Interviewer: The target is an Ig-like domain-containing protein from Actinomadura, and the binder is a nanobody.
Target sequence: MRSLTALFLLLCAACTSHDPPKAAQPKPGPCESGDVTLTARRGERPPPLCLTVGAVLRVVAEPSSRQPWSPLTSTDEQVLSCVSRPGSEGTITATCTARRPGRATVATVTAPFPGDPRGPAQFRWTRQIEVVAHGRA
Starting nanobody: QVQLQESGGGLVQPGGSLRLSCAASGSISSINIRGWYRQVPGKERELVATINSAGDTVFADSARGRFTISRGNAKNTVYLQMNNLKPEDTAVYYCWSLRIPPDFTDTWGQGTQVTVSS

The two are predicted to dock like this:
């Protein structure tokens, strides 16, 4: 069968990156070497972020009084070390330092709705972080 | 699969103290956030405190200043120290854990009764 599908599959196999092509995929930024500030909002799915060793990531979660945000958690504290402080209105502020090359995910979640374990789903916020050595962007 | 077991609940007079324990077993290497919720009979379940793997904490307003949360890493146990207890603290206290990536998976304990009355 001669078709655009066959040609598309061949082109897709040659052009497919690690992230599948979705028209709305947020662009990855360049690797950051300074301070970066992000706002964590419900329903957002920000693109992966690249940091150089020594960069500082600051995350501020939007207010969530009825479902407070958890402390921000890094899946690999050796790569990206985070310290969180709670604020008013259920907010969380975290400061993360890029320590070693590698990958980590930072995440925070709202508490479940009070009084009903089957209540509204937790909202979650995650960001994939790649840490590179200085001069290797 | 994670299993959570609470202990340390009981009856205490106002102004007293209790220490709750939550031991985790099973696939515990992936647990990232631990915490305590409570439910007063006839009311909604509410957050009491959370702690992450870095030791950072969040407390509900009703608990701040009176309760502390800590980890005992050797047994993967989380503690809730409750001081200056009030009748309003009477509730079933549930241990909770959350695994983060690759998915968000909650696990709940069976609950332990705390009763504060004279």
């Amino acid at each position: 069968m001669r078709s655009l599908t066959a040609l598309f599959l061949l082109l897709c196999a040659a052009c497919t990156s690690h992230d599948p092509p979705k028209a709305a995929q947020p662009k990855p930024g360049p690797c950051e070497s300074g301070d970066v500030t992000l706002t964590a909002r419900r329903g957002e799915r920000p693109p992966p972020l690249c940091l150089t060793v020594g960069a500082v990531l600051r995350v501020v979660a939007e207010p969530s009084s009825r479902q407070p945000w958890s402390p921000l958690t890094s899946t690999d504290e050796q790569v990206l070390s985070c310290v969180s402080r709670p604020g008013s209105e259920g907010t969380i502020t975290a400061t993360c330092t890029a320590r070693r090359p590698g990958r980590a995910t930072v995440a925070t979640v709202t508490a479940p709705f009070p009084g009903d374990p089957r209540g509204p789903a937790q909202f979650r916020w995650t960001r994939q972080i790649e840490v590179v050595a200085h001069g290797r962007a | 699969q994670v299993q959570l077991q609470e202990s340390g609940g009981g009856l205490v007079q106002p102004g007293g103290s209790l220490r709750l324990s939550c031991a985790a077993s099973g696939s515990i290497s992936s647990i990232n956030i631990r915490g305590w919720y409570r439910q007063v009979p006839g009311k909604e379940r509410e957050l009491v405190a959370t702690i992450n793997s870095a030791g950072d904490t969040v407390f509900a307003d009703s608990a701040r200043g009176r309760f502390t949360i800590s980890r005992g890493n050797a047994k993967n146990t989380v503690y809730l120290q409750m001081n200056n207890l009030k009748p309003e603290d009477t509730a079933v206290y549930y241990c909770w854990s959350l695994r983060i990536p690759p998915d968000f998976t909650d696990t709940w304990g069976q609950g332990t009764q705390v009763t504060v009355s004279s």
Every structure and every verdict on binding here comes from computation, not from an experiment. Residues are numbered sequentially along each chain. The first edit is S53→T, in the binder's CDR2. Could it give the binder a tighter hold on the target?

Designer: No, the predicted hold is looser, so the starting design stays the running best. S53 has only glancing contact with the target's T73. Threonine keeps the hydroxyl and adds a methyl group, a small change on paper, but the model doesn't settle on a trustworthy placement for the variant. Without one, there are no new contacts to read, and the old ones don't explain the drop.

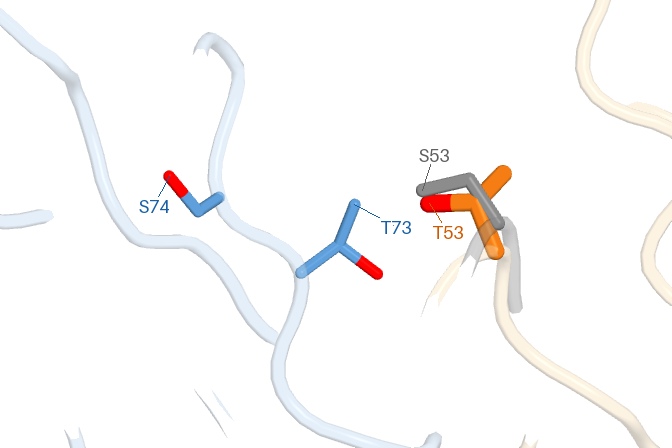
Close-up of S53→T laid onto the earlier design's pose, with the old side chain in gray, the new one in orange and the target's T73 and S74 in blue. Throughout, dashed lines are the polar contacts of just the one model drawn; the text goes by what most predictions agree on, which may be fewer bonds.

Interviewer: Next is T50→I, also in CDR2. Is this variant an improvement over the running best for binding the target?

Designer: Yes, a large improvement by prediction, and it becomes the running best. T50 only grazes the target's S70 and P71, which sit in a loop. I50 rests firmly against both. The likely reason is that isoleucine offers a bigger, greasier surface than threonine, which suits a neighbor like proline. The binder's N52 also gains a hydrogen bond to the target's T73, so the new side chain may not account for the whole gain.

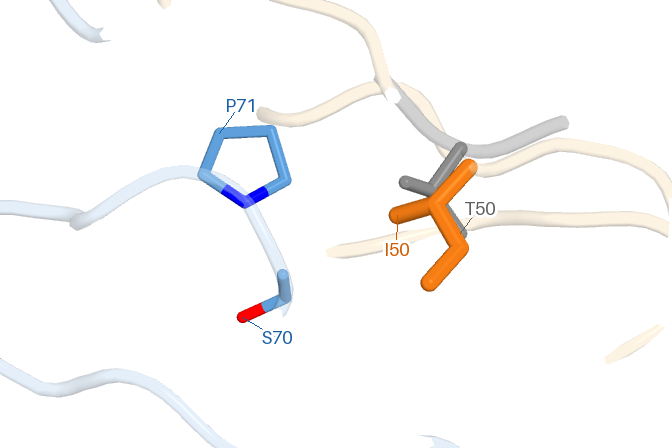
Close-up of T50→I beside the target's S70 and P71.

Interviewer: The next round moves to CDR3, with P101→D made on the design that carries I50. True or false: it makes the binder a weaker binder of the target.

Designer: False; it is predicted to become a stronger binder, and D101 is carried forward. P101 sits against the target's T105, on a strand. D101 makes a hydrogen bond to that same threonine. Proline's side chain can't hydrogen-bond and aspartate's can, which probably helps beside a residue with a hydroxyl. Next door, the binder's I100 picks up contacts with the target's T75 and T105, so the benefit may be shared between the two positions.

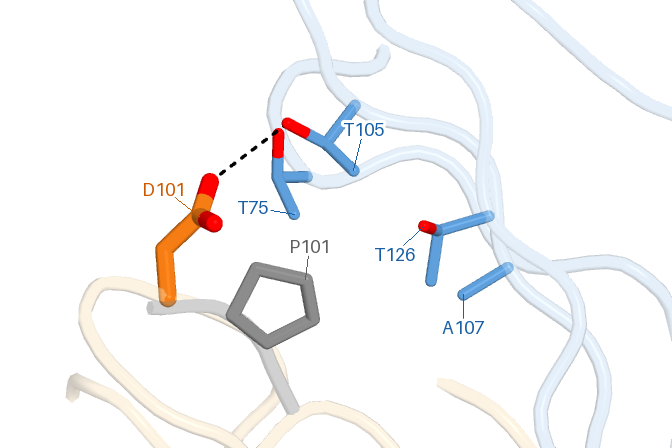
Close-up of P101→D with the target's T75, T105, A107 and T126.

Interviewer: Back to position 50 in CDR2, where the running best now has isoleucine. The edit is I50→W. Does it reduce binding to the target?

Designer: No, predicted binding increases, and W50 joins D101 in the running best. I50 touches the target's S70 and P71. W50 keeps both and reaches P68, W69, T110 and A111 as well. A plausible reading is that tryptophan's broad aromatic surface suits a patch containing prolines and another tryptophan. Elsewhere, the binder's V58 gains contact with the target's P86, while its W108 lets go of P112. The trade still comes out ahead in the prediction.

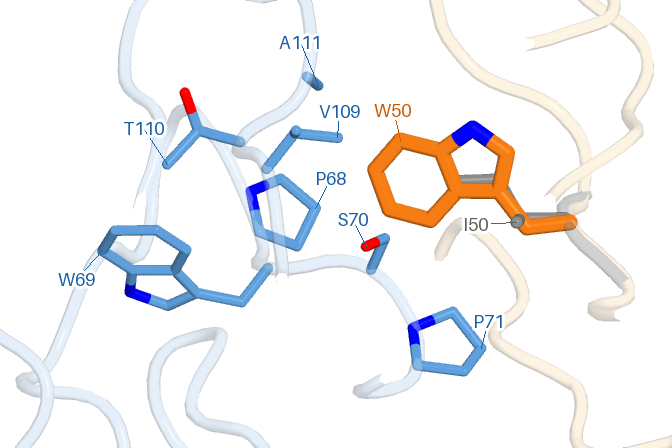
Close-up of I50→W with the target's P68, W69, S70, P71, V109, T110 and A111.

Interviewer: Now N52→Y, two positions along in CDR2. Could a tyrosine there give the binder a tighter hold on the target?

Designer: No, the hold is predicted to be much looser, and the running best stands. N52 is busy: it lies against the target's P71 and T73, hydrogen-bonds to T73, and its side chain also hydrogen-bonds to the backbone of L72. With Y52 the model finds no placement it can trust, so none of those contacts can be counted on. Tyrosine is far larger than asparagine, and it may simply be too big for this spot.

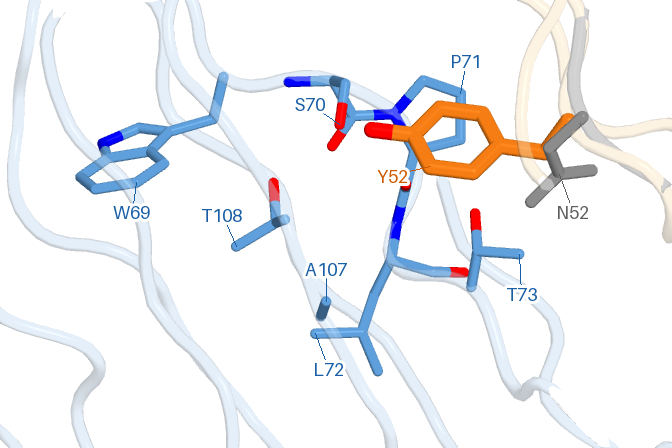
Close-up of N52→Y laid onto the earlier design's pose, with the target's W69, S70, P71, L72, T73, A107 and T108.

Interviewer: The next edit is F104→L, in CDR3. Is that variant an improvement over the running best for binding the target?

Designer: No, it's predicted to be on par, so F104 stays. The phenylalanine covers four strand residues on the target: A107, V109, R124 and T126. L104 keeps R124 and T126 but loses A107 and V109. Leucine is still a sizeable hydrophobic side chain, which may be why the prediction hardly moves despite the smaller footprint.

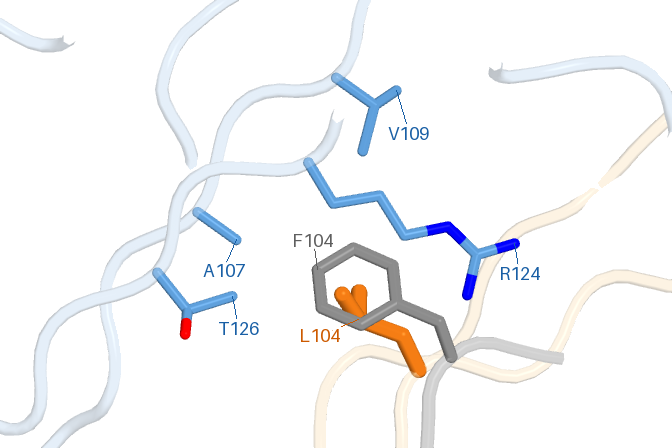
Close-up of F104→L with the target's A107, V109, R124 and T126.

Interviewer: Staying in CDR3, the edit is I100→F. True or false: it makes the binder a weaker binder of the target.

Designer: False; predicted binding barely shifts, and I100 is retained. The isoleucine touches the target's T73, T75, T105 and A107. F100 keeps all but T105. There are small losses elsewhere too: the binder's I33 leaves T73, and W50 leaves P68 and T110. One hydrophobic side chain replaces another here, so the character of the contact is largely preserved, and the extra size brings no visible gain.

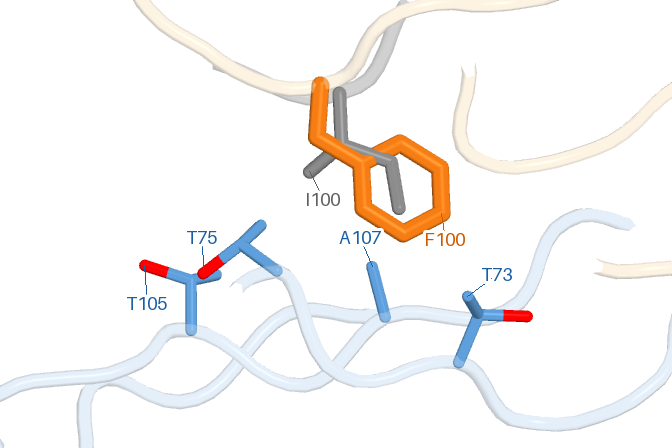
Close-up of I100→F with the target's T73, T75, T105 and A107.

Interviewer: Then L98→P, at the start of the CDR3 contacts. Does it reduce binding to the target?

Designer: Yes, it reduces predicted binding sharply, and the edit is dropped. L98 sits against the target's V109, one hydrophobic side chain on another. For P98 the model gives no placement worth relying on. Proline's ring restricts the backbone, so the loop may no longer hold its shape, though the contacts alone can't confirm that.

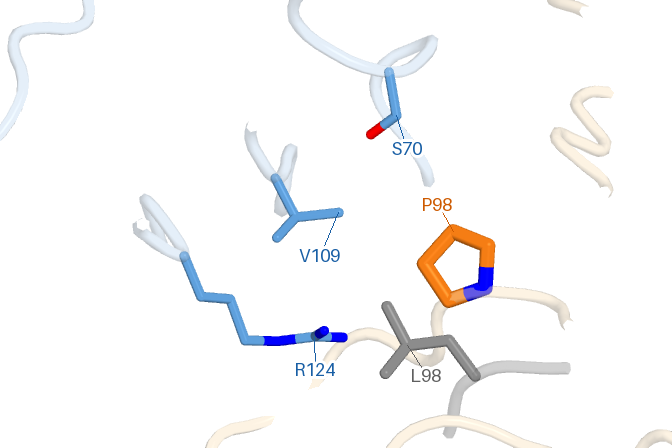
Close-up of L98→P laid near the target's S70, V109 and R124.

Interviewer: Position 100 again, this time I100→V. Could the smaller side chain give the binder a tighter hold on the target?

Designer: No, the predicted hold stays similar, and the running best doesn't change. V100 keeps the target's T75, T105 and A107 and gives up T73. Around it, contacts with T73 change hands: the binder's N52 loses its packing and hydrogen bond there, while N32, in CDR1, gains packing and a hydrogen bond from its own backbone. Valine is a slightly trimmed isoleucine, still hydrophobic, which fits with the small effect.

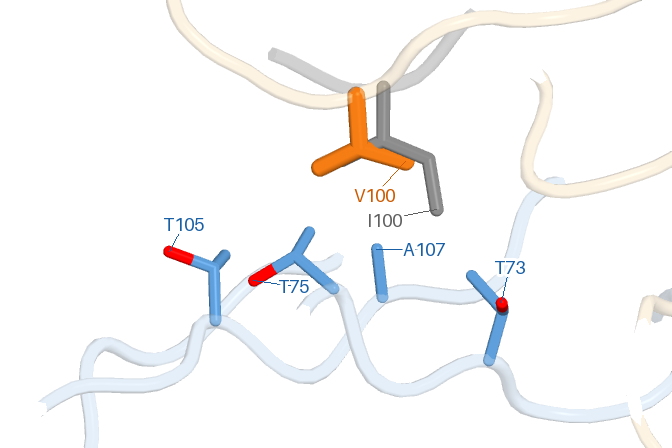
Close-up of I100→V with the target's T73, T75, T105 and A107.

Interviewer: And F104→V, also in CDR3. Is this variant an improvement over the running best for binding the target?

Designer: No, it's a step backward in the prediction, so F104 stays. Of the four target residues that F104 covers, V104 keeps only R124, adding a hydrogen bond from its backbone. A107, V109 and T126 are lost, probably because valine is too small to span them. The binder's D101 also loses its hydrogen bond to T105, and N32 replaces N52 at T73, so the damage isn't confined to one side chain.

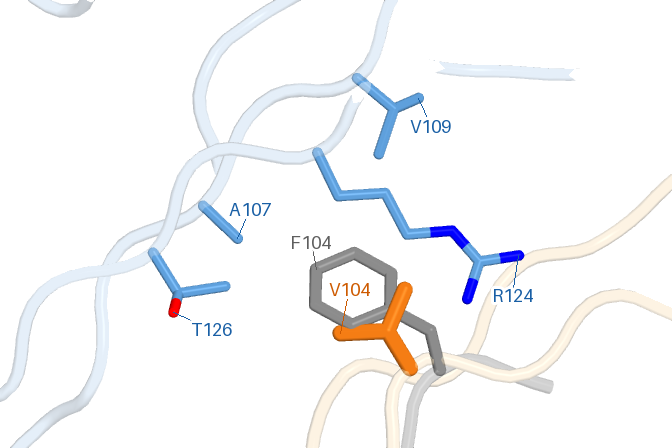
Close-up of F104→V with the target's A107, V109, R124 and T126.

Interviewer: Position 52 in CDR2 returns with N52→Q, a longer side chain with the same amide group. True or false: it makes the binder a weaker binder of the target.

Designer: True; it is predicted to become much weaker, and N52 is kept. Q52 still touches P71 and T73 and still hydrogen-bonds to the backbone of L72, but its hydrogen bond to T73 is gone. The binder's D101 loses its bond to T105, and W50 loses T110. The extra length may upset a close fit. The missing T73 bond can't be the full story, because I100→V loses it too and holds level.

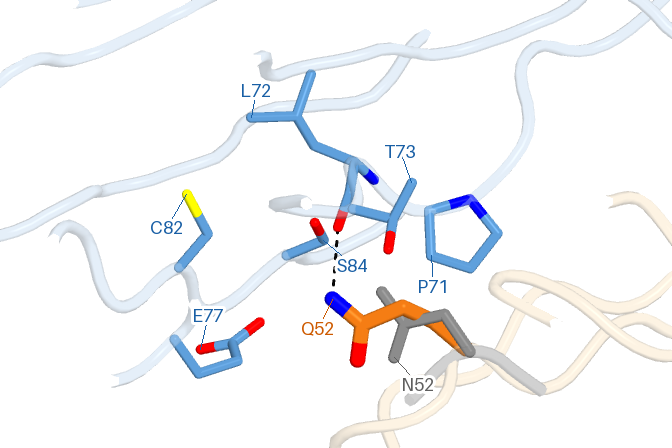
Close-up of N52→Q with the target's P71, L72, T73, E77, C82 and S84.

Interviewer: T57→R puts a positive charge in CDR2. Does it reduce binding to the target?

Designer: No, predicted binding holds, but with nothing gained the running best is unchanged. T57 only brushes the target's P71 and P86, and R57 does the same. The long charged side chain finds no firm partner, which fits the flat result.

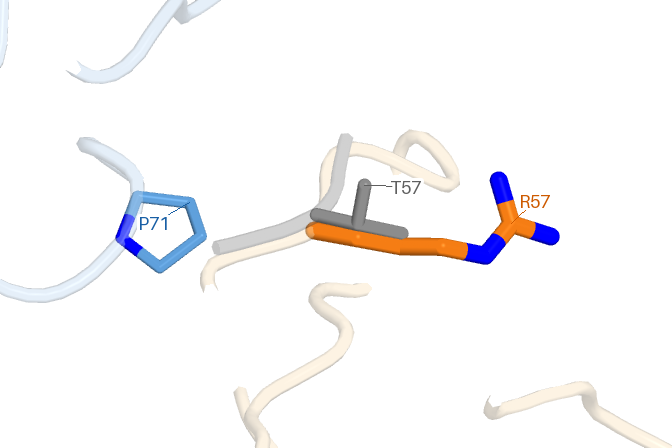
Close-up of T57→R beside the target's P71.

Interviewer: Next, I100→N, which puts a polar side chain in the middle of CDR3. Could it give the binder a tighter hold on the target?

Designer: No, a far looser hold is predicted, and I100 stays. N100 keeps only T75 of the isoleucine's four target contacts, losing T73, T105 and A107. The binder's D103 and F104 gain backbone hydrogen bonds to R124, but D101 loses its bond to T105 and N52 loses T73. Asparagine is polar where phenylalanine and valine are hydrophobic, which probably explains why those two hold level and this one doesn't.

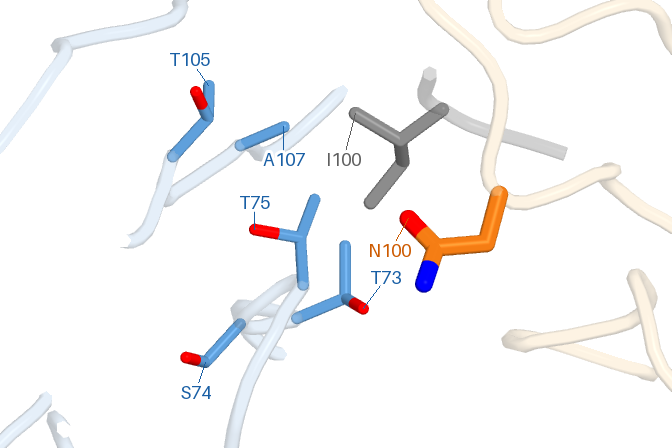
Close-up of I100→N with the target's T73, S74, T75, T105 and A107.

Interviewer: W50→T restores the original CDR2 residue while keeping D101. Is the variant an improvement over the running best for binding the target?

Designer: No, it's a large step backward by prediction, and W50 remains. T50 again has just a light touch on S70 and P71, and the contacts with P68, W69, T110 and A111 disappear. The binder's L47 picks up P68 and W108 picks up P112, apparently too little to make up for the lost aromatic surface.

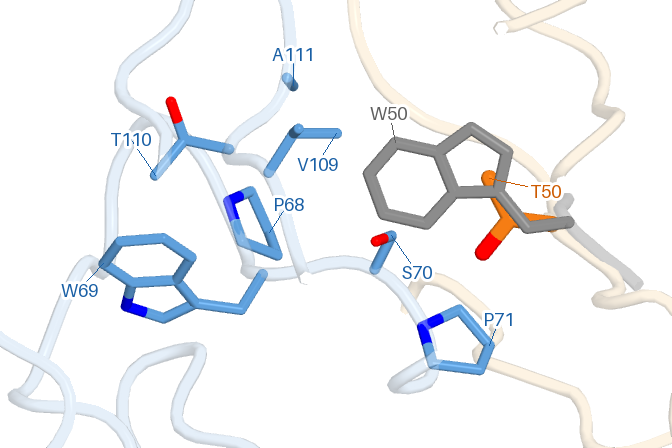
Close-up of W50→T with the target's P68, W69, S70, P71, V109, T110 and A111.

Interviewer: Position 104 in CDR3 once more, with F104→R. True or false: it makes the binder a weaker binder of the target.

Designer: True; it is predicted to become much weaker, and F104 is kept. R104 touches only R124, losing A107, V109 and T126. That sets a positive charge beside another positive charge and gives up the hydrophobic cover, a likely reason for the fall. N52 also loses its contacts with T73.

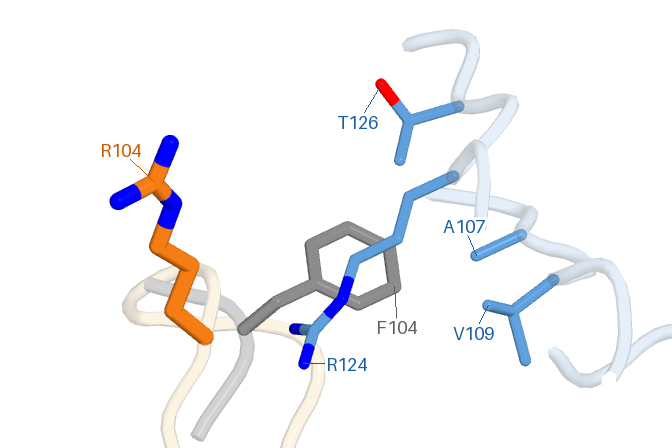
Close-up of F104→R with the target's A107, V109, R124 and T126.

Interviewer: D106→L sits near the end of CDR3. Does it reduce binding to the target?

Designer: Yes, predicted binding drops, and D106 stays. Neither the aspartate nor the leucine has a steady contact with the target. The one listed change is that F104 loses A107, and F104→L loses that contact as well without a penalty. The contacts therefore leave this result unexplained.

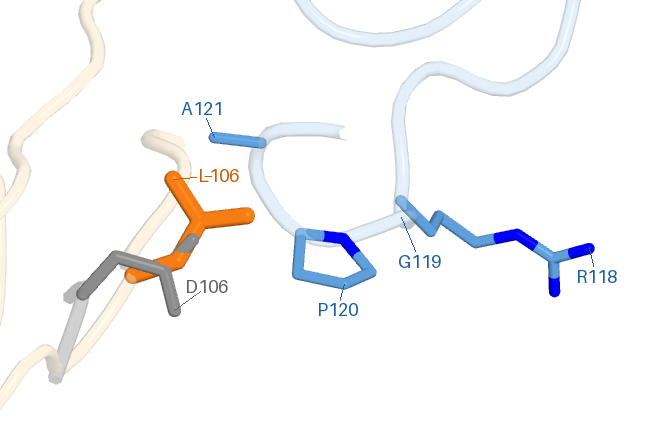
Close-up of D106→L with the target's R118, G119, P120 and A121.

Interviewer: Which design finishes as the overall best?

Designer: The one carrying T50→W and P101→D relative to the start. It is predicted to bind far better than the starting nanobody, with a confidently modelled interface.
Final sequence: QVQLQESGGGLVQPGGSLRLSCAASGSISSINIRGWYRQVPGKERELVAWINSAGDTVFADSARGRFTISRGNAKNTVYLQMNNLKPEDTAVYYCWSLRIDPDFTDTWGQGTQVTVSS

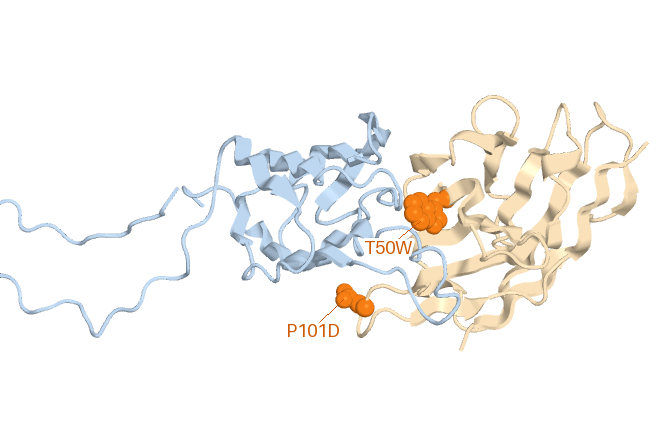
The whole final complex, with the target in pale blue, the binder in pale orange and the side chains that differ from the start as orange spheres.

Interviewer: So what does this target want from a binder?

Designer: The predictions favor a broad aromatic side chain at position 50, against the loop residues P68 to P71 and the nearby T110 and A111. Tryptophan ranks above isoleucine, and isoleucine above threonine. Position 52 favors asparagine: both larger replacements fall far behind.

In CDR3, position 100 wants a hydrophobic side chain facing T73, T75, T105 and A107. Isoleucine, valine and phenylalanine rank alike, while asparagine is costly. Position 104 wants a sizeable hydrophobic one over A107, V109, R124 and T126: phenylalanine or leucine, with valine worse and arginine much worse. Aspartate at 101 looks better than proline, though neighboring I100 gains contacts in the same round, so the credit is uncertain.

What to avoid is proline at 98, polar or charged groups in the hydrophobic spots at 100 and 104, and extra bulk at 52. Position 57 tolerates arginine but gains nothing from it. S53 and D106 are best left alone, even though the contacts don't say why.